Scientist: The target is a bacterial dihydrofolate reductase: MKNLSIIAAVAKGGAIGKNGGLLCHISADLQRFKALTTGHTIVMGRRTFDSLPKGALPNRRNIVITRNPQFSAPGVEVALSVEDAFRMAESDGEVFVIGGEQIYRATLPFASRLYLTEIDATFFGADAFFPDVNWKEWRETLREHHQSDDRNPHPYSFVNYER

The starting binder is a nanobody: QVQLVESGGGLVQPGGSLRLSCAASGFTIGDYASSWVRQAPGEGFEWVSSILAGGATADGDSAKGRFTTSRDDAKNTLYLQMSNLQPEDTGVYYCATLTEDEDGDPEVSWGQGTQVTVSS

Numbering each chain sequentially, without an antibody scheme, where do they meet?

Colleague: Mostly on the target's loops and helices. In the binder's CDR3, Asp101, Asp103 and Asp105 form salt bridges with target Lys34, and Asp105 also pairs with Arg60. Binder Pro106 and Val108 cover a patch around target Leu30, while framework residues Phe45, Trp47 and Trp110 meet nearby loops. All structures and effects here come from computer prediction, not measurement.

Scientist: With Asp31Gln, Ser35Phe and Glu107Asn, does the binder still hold onto the target as well as before?

Colleague: No, it is predicted to hold on less well. Phe35 lies against target His25 and Pro153, whereas the serine met Leu22. Gln31 gains contact with target Pro53, and Asn107 only grazes Arg151. The binder sits differently, and no single substitution can be blamed.

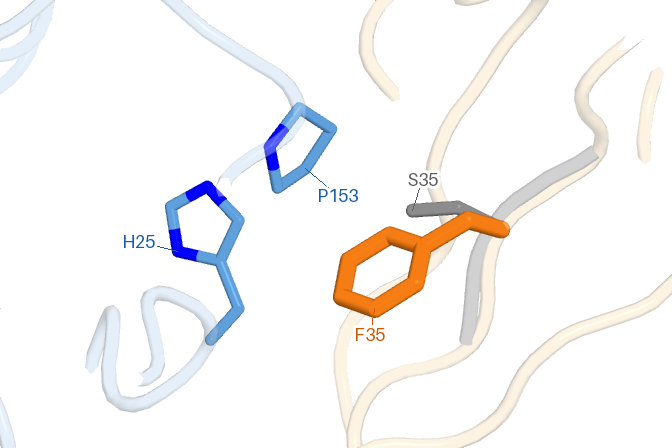
Ser35Phe near target His25 and Pro153, with the old binder laid onto the new pose, the old side chain gray, the new orange and target residues blue. Dashes in these pictures mark polar contacts in a single prediction; some don't hold up in repeat predictions, and the text doesn't count them.

Scientist: Does Thr97Arg impair binding?

Colleague: Yes, predicted binding is impaired. Both residues at this CDR3 position only brush target Leu22, and binder Glu107 gains contact with Ser27. Those contacts don't explain the loss, though a charge without a partner may be costly here.

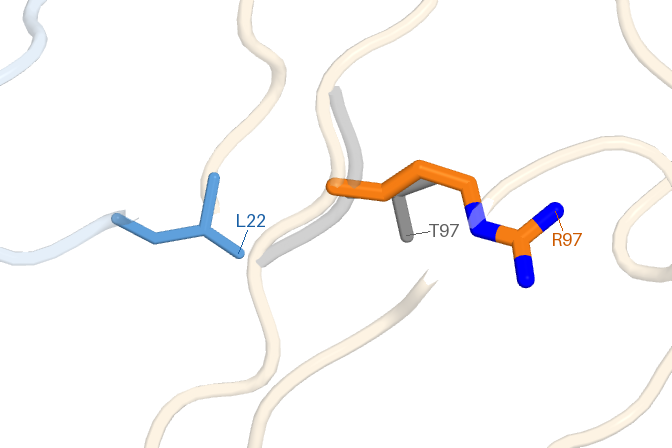
Thr97Arg beside target Leu22.

Scientist: What is the expected outcome of Ala96Arg?

Colleague: Probably unchanged binding. The alanine hardly reaches target Leu22, while the arginine hydrogen-bonds to its backbone. That bond may only repay the cost of taking a charged group out of water. The parent sequence stays.

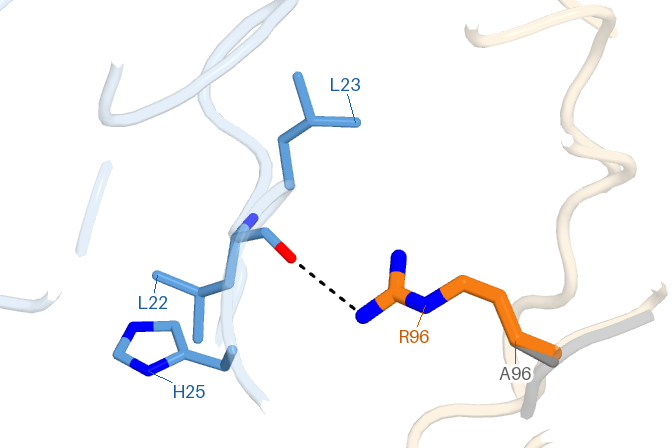
Ala96Arg with target Leu22, Leu23 and His25.

Scientist: How does Ser50Lys, in CDR2, fare against the parent sequence?

Colleague: It fares better in the prediction and becomes the new parent. The serine's hydrogen bond to the backbone of target Gly20 gives way to a faint contact with Gly21, which hardly explains the gain. A long, positive side chain may suit this loop's backbone carbonyls.

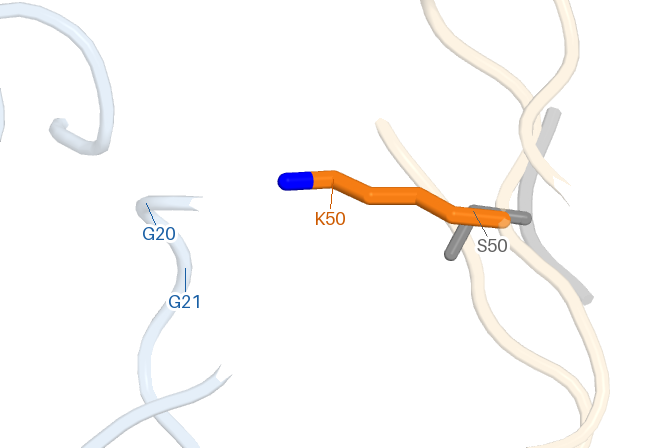
Ser50Lys near target Gly20 and Gly21.

Scientist: True or false: Tyr32Leu, Leu98Met and Asp101Ile together would favor binding.

Colleague: False; they are predicted to disfavor it strongly. In the parent, Tyr32 rests against target Lys54, Leu98 meets His25 and Pro53, and Asp101 pairs with Lys34. The mutant cannot be placed reliably, so its contacts are unknown. Losing an aromatic ring and a salt bridge could both matter.

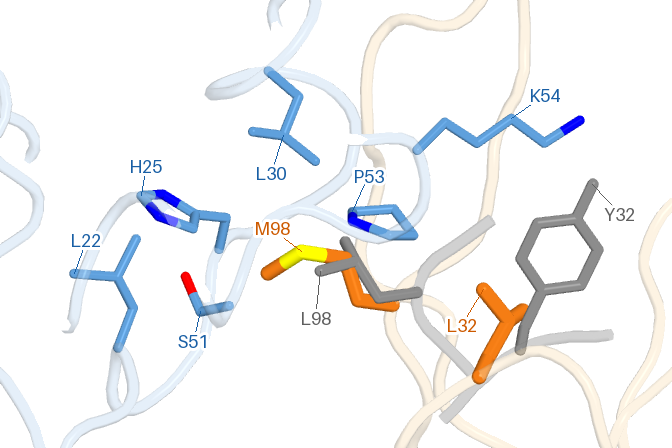
Leu98Met and Tyr32Leu, with target residues including His25, Pro53 and Lys54.

Scientist: Does a mutant with Ala53Pro, Thr99Ser and Glu100Gln hold on as well as the parent?

Colleague: Yes, and even better, by prediction, so all three are carried forward. Gln100 keeps the glutamate's contact with target Lys54 and adds target Pro53. Ser99, like the threonine, only skims that proline. The binder's own position 53 makes no steady contact either way, and its Glu107 loses a hydrogen bond to target Ser27. The added packing may help, but credit belongs to the set.

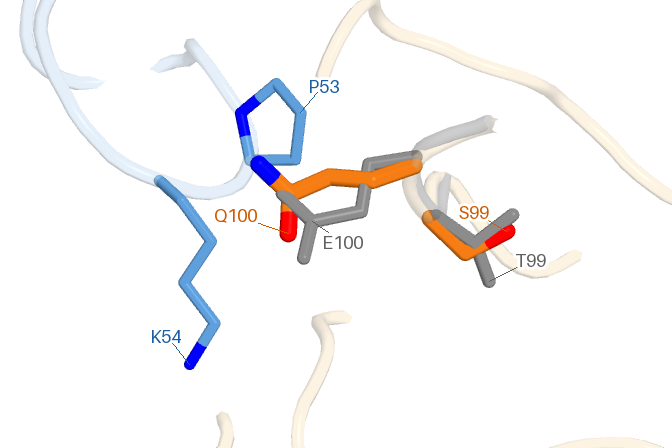
Glu100Gln and Thr99Ser beside target Pro53 and Lys54.

Scientist: Does Lys50Arg impair binding?

Colleague: No; predicted binding is left intact. The lysine now lies against target Gly20, whereas the arginine hydrogen-bonds to the backbone of Asn19, and binder Val37 gains contact with Leu23. Either long, positive residue seems to serve, and lysine stays.

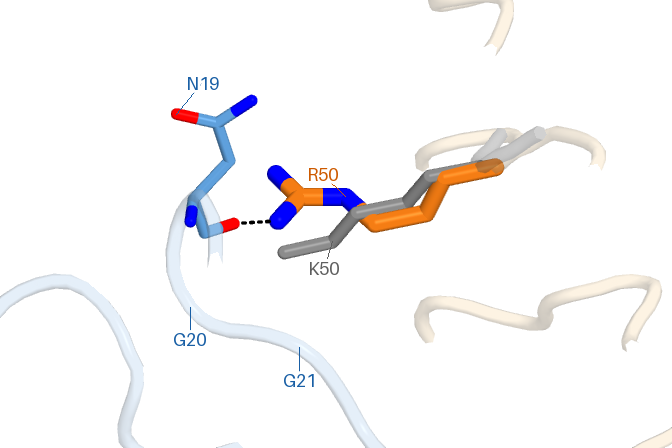
Lys50Arg with target Asn19, Gly20 and Gly21.

Scientist: What should we expect from Val108Lys?

Colleague: Probably unchanged binding, so it isn't adopted. Valine touches target His25, Ile26, Ser27 and Leu30, and lysine keeps only His25. A backbone hydrogen bond between binder Asp31 and target Lys54 also goes. Apparently those lost contacts are dispensable here.

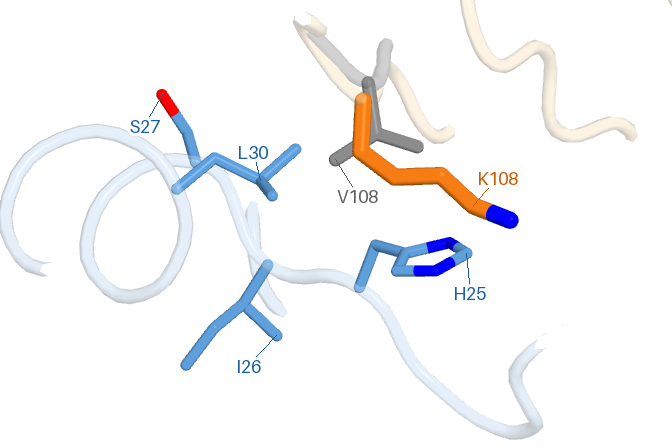
Val108Lys with target His25, Ile26, Ser27 and Leu30.

Scientist: How does the combination of Asp31Tyr, Lys50Glu and Val108Asp fare?

Colleague: Far worse in the prediction, with a different pose. Tyr31 trades the bond to target Lys54 for contact with Pro53. Glu50 leaves target Gly20 for Phe123 and a hydrogen bond to His154, and Asp108 abandons the His25 patch for a salt bridge with Arg151. Reversing the charge at 50 is one suspect, but it isn't isolated.

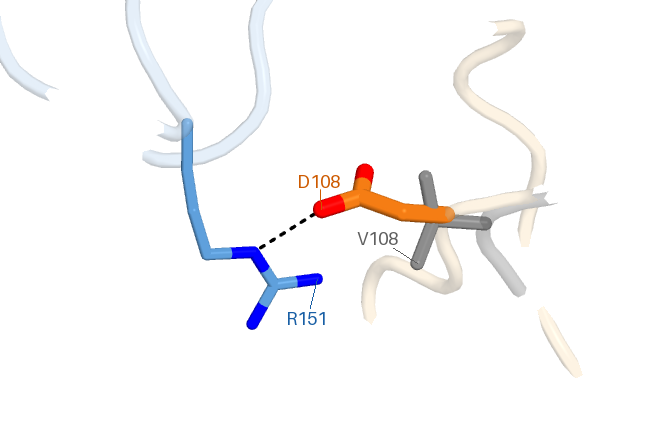
Val108Asp and target Arg151, with the old binder laid onto the new pose.

Scientist: True or false: Tyr32His, in CDR1, would favor binding.

Colleague: False; it is predicted to disfavor binding. Tyrosine lies against target Pro53 and Lys54, while histidine makes no lasting contact, and binder Asp31 loses its bond to Lys54. The smaller, more polar ring probably cannot cover the proline and the lysine's hydrocarbon stem.

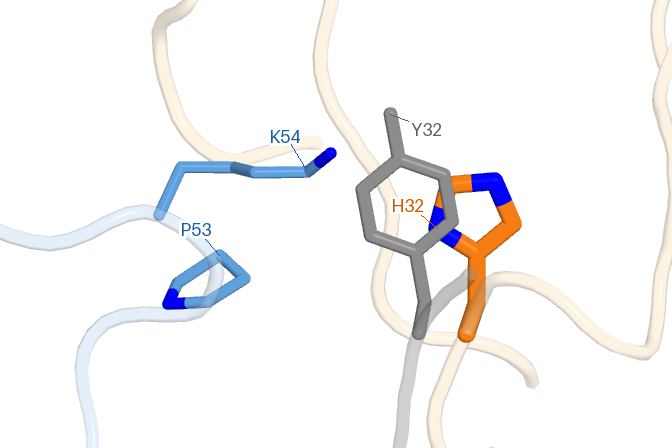
Tyr32His near target Pro53 and Lys54.

Scientist: With Ser35Gly, Asp101Phe and Gly104Asp, does the binder hold on as well?

Colleague: No, its predicted hold is much weaker, and no dependable pose emerges. In the parent, Ser35 and Gly104 only graze target Leu22 and Pro58, respectively, while Asp101 pairs with Lys34. Phenylalanine cannot make that salt bridge, but removing or adding a glycine could also disturb the binder's shape.

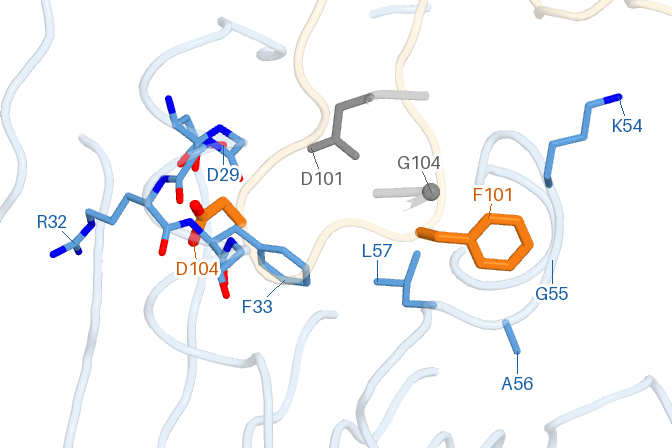
Asp101Phe and Gly104Asp, with the mutant laid onto the parent's pose, near target residues including Leu30, Lys34 and Leu57.

Scientist: Does Gly104Asp alone impair binding?

Colleague: Yes, predicted binding is severely impaired, so it might account for the previous result by itself. Aspartate, like glycine, just brushes target Pro58. But binder Pro106 loses target Leu30 and Asp31 loses its bond to Lys54, although Glu107 gains a salt bridge with Arg151. The loop may need glycine's flexibility, or may not tolerate another acid between Asp103 and Asp105.

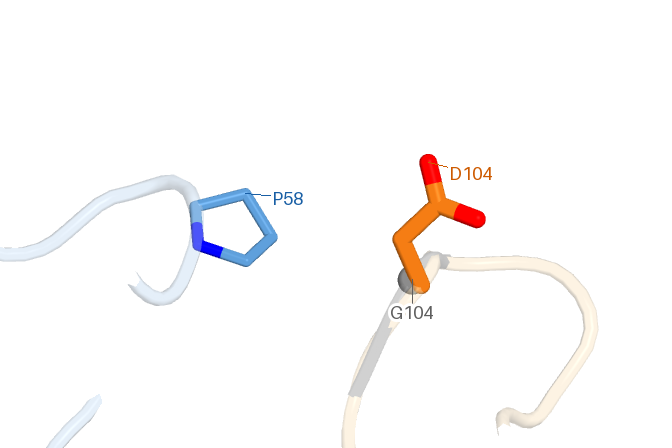
Gly104Asp beside target Pro58.

Scientist: What is the expected outcome of Tyr32Trp?

Colleague: Probably unchanged binding, and tyrosine stays. Tryptophan keeps the contacts with target Pro53 and Lys54, and binder Leu98 gains His25. Asp31 again loses its bond to Lys54, which suggests that the histidine mutant suffered mainly from lost ring contact.

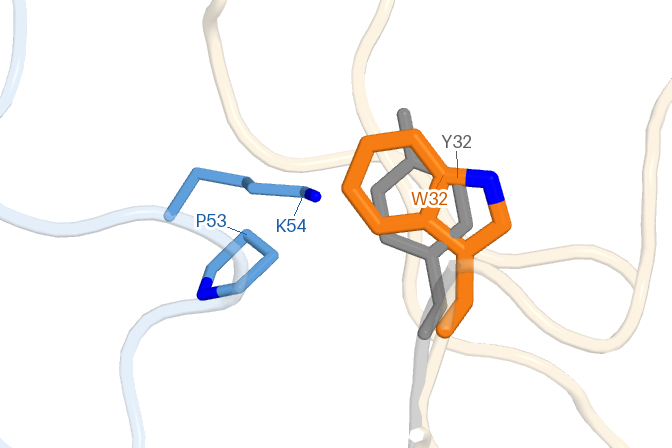
Tyr32Trp with target Pro53 and Lys54.

Scientist: How does Pro106Ala compare with the parent sequence?

Colleague: It is predicted to fare far worse. Proline nestles against target Leu30, Pro53 and Leu57, while alanine only skims Ile26, Leu30 and Leu57. The pose shifts, and binder Val108 loses His25 and Leu30. Binder Asp101 and Asp105 move against Leu30 and Gln100 bonds to the Lys54 backbone, without making up the loss. Proline probably both fills this hydrophobic patch and braces CDR3.

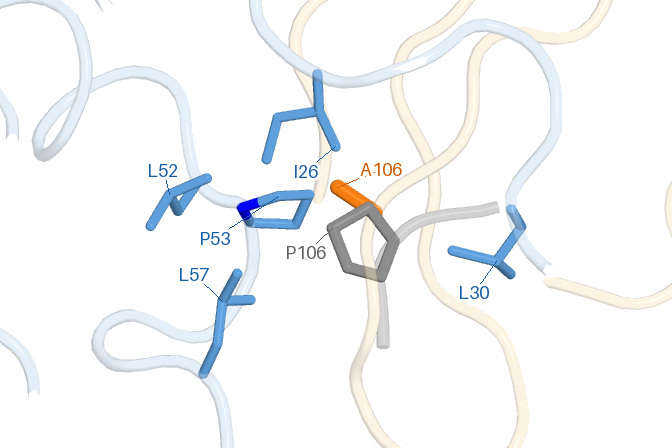
Pro106Ala among target Ile26, Leu30, Leu52, Pro53 and Leu57.

Scientist: True or false: Leu98Asp, Asp103Gln and Asp105Tyr would favor binding.

Colleague: False; the prediction is strongly against them. Asp98 loses the leucine's contact with target Pro53. Gln103 replaces a salt bridge to target Lys34 with a hydrogen bond. Tyr105 touches target Leu30, Lys34 and Arg60 and hydrogen-bonds to Thr38 and Arg60, but gives up the Arg60 salt bridge. Binder Pro106 also loses Leu30. Together, the new contacts seem a poor trade for charge pairing and hydrophobic fit.

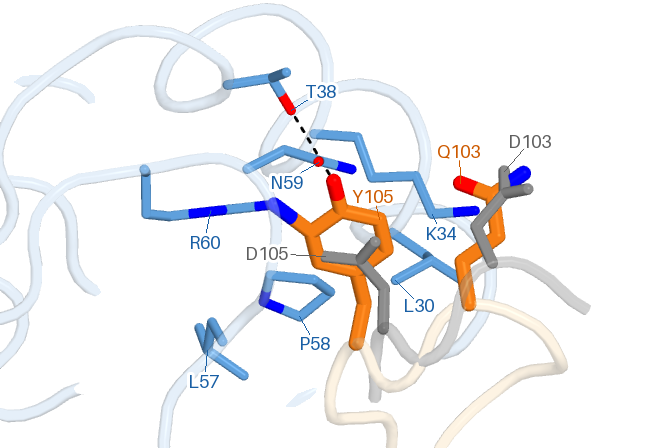
Asp105Tyr and Asp103Gln, with target residues including Leu30, Lys34, Thr38 and Arg60.

Scientist: Does the Thr97Trp mutant hold on as well as the parent?

Colleague: Yes, and even better in the prediction, making it the new parent. Neither residue steadily touches the target, but the pose shifts. Binder Tyr32 gains a hydrogen bond to target Lys54 as Asp31 loses one, Val37 meets Pro153, and Phe45 leaves Thr122 and Phe123 for a backbone hydrogen bond with Ser148. The effect looks indirect: a bulky, neutral ring may reshape the binder's own packing favorably, where charged arginine did not.

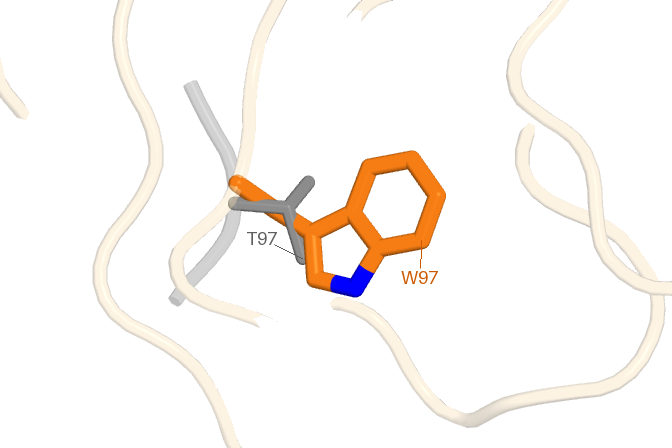
Thr97Trp, with no target residue close enough to be drawn.

Scientist: Do Ala56Glu, Gln100His and Asp103Tyr impair binding?

Colleague: Yes, predicted binding drops sharply. Glu56 loses the alanine's contacts with target Lys18 and Asn19. His100 keeps target Lys54 and adds Pro53, but Tyr103 gives up the Lys34 salt bridge and only grazes Pro58. The pose shifts, undoing the contacts gained with Trp97. The lost salt bridge is a plausible cause, though not an isolated one.

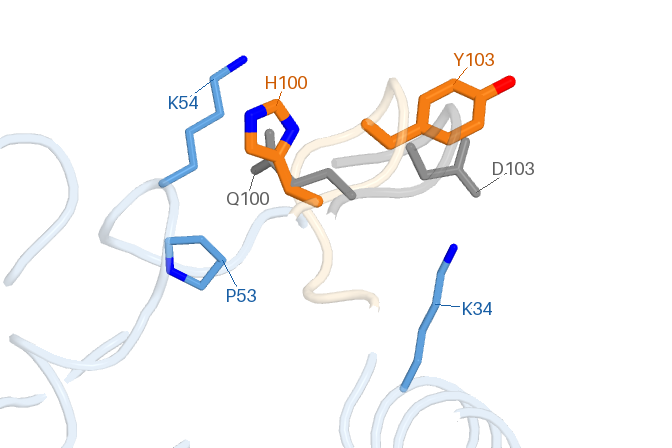
Gln100His and Asp103Tyr with target Lys34, Pro53 and Lys54.

Scientist: Which design is best overall?

Colleague: The one carrying Ser50Lys, Ala53Pro, Thr97Trp, Thr99Ser and Glu100Gln. It has a confidently modelled interface and is predicted to bind far better than the start: QVQLVESGGGLVQPGGSLRLSCAASGFTIGDYASSWVRQAPGEGFEWVSKILPGGATADGDSAKGRFTTSRDDAKNTLYLQMSNLQPEDTGVYYCAWLSQDEDGDPEVSWGQGTQVTVSS

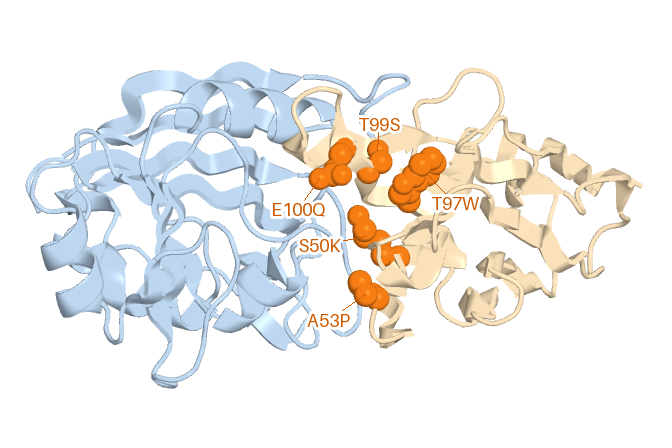
The final complex, with the target pale blue, the binder pale orange and side chains that differ from the start as orange spheres.

Scientist: So what does this target want from a binder?

Colleague: The predictions favor proline at binder position 106, against target Leu30 and Leu57, with glycine at 104. They also favor keeping aspartates at 101, 103 and 105, facing target Lys34 and Arg60, although those were only replaced in combinations.

Binder position 32 does best with a large aromatic, tyrosine or tryptophan, at target Pro53 and Lys54. Position 50 suits lysine or arginine, and in the final model Lys50 hydrogen-bonds to the backbone of target Leu23. Tryptophan at 97 appears to help indirectly, while Pro53, Ser99 and Gln100 in the binder are supported only as a group. Binder Trp47, never varied, lies against a broad surface including target Ile26, Phe123 and Pro153.

Positions 96 and 108 each tolerate a positive residue. The substitutions to avoid are histidine at 32, arginine at 97, aspartate at 104 and alanine at 106, along with combinations that strip the acids from the CDR3 loop.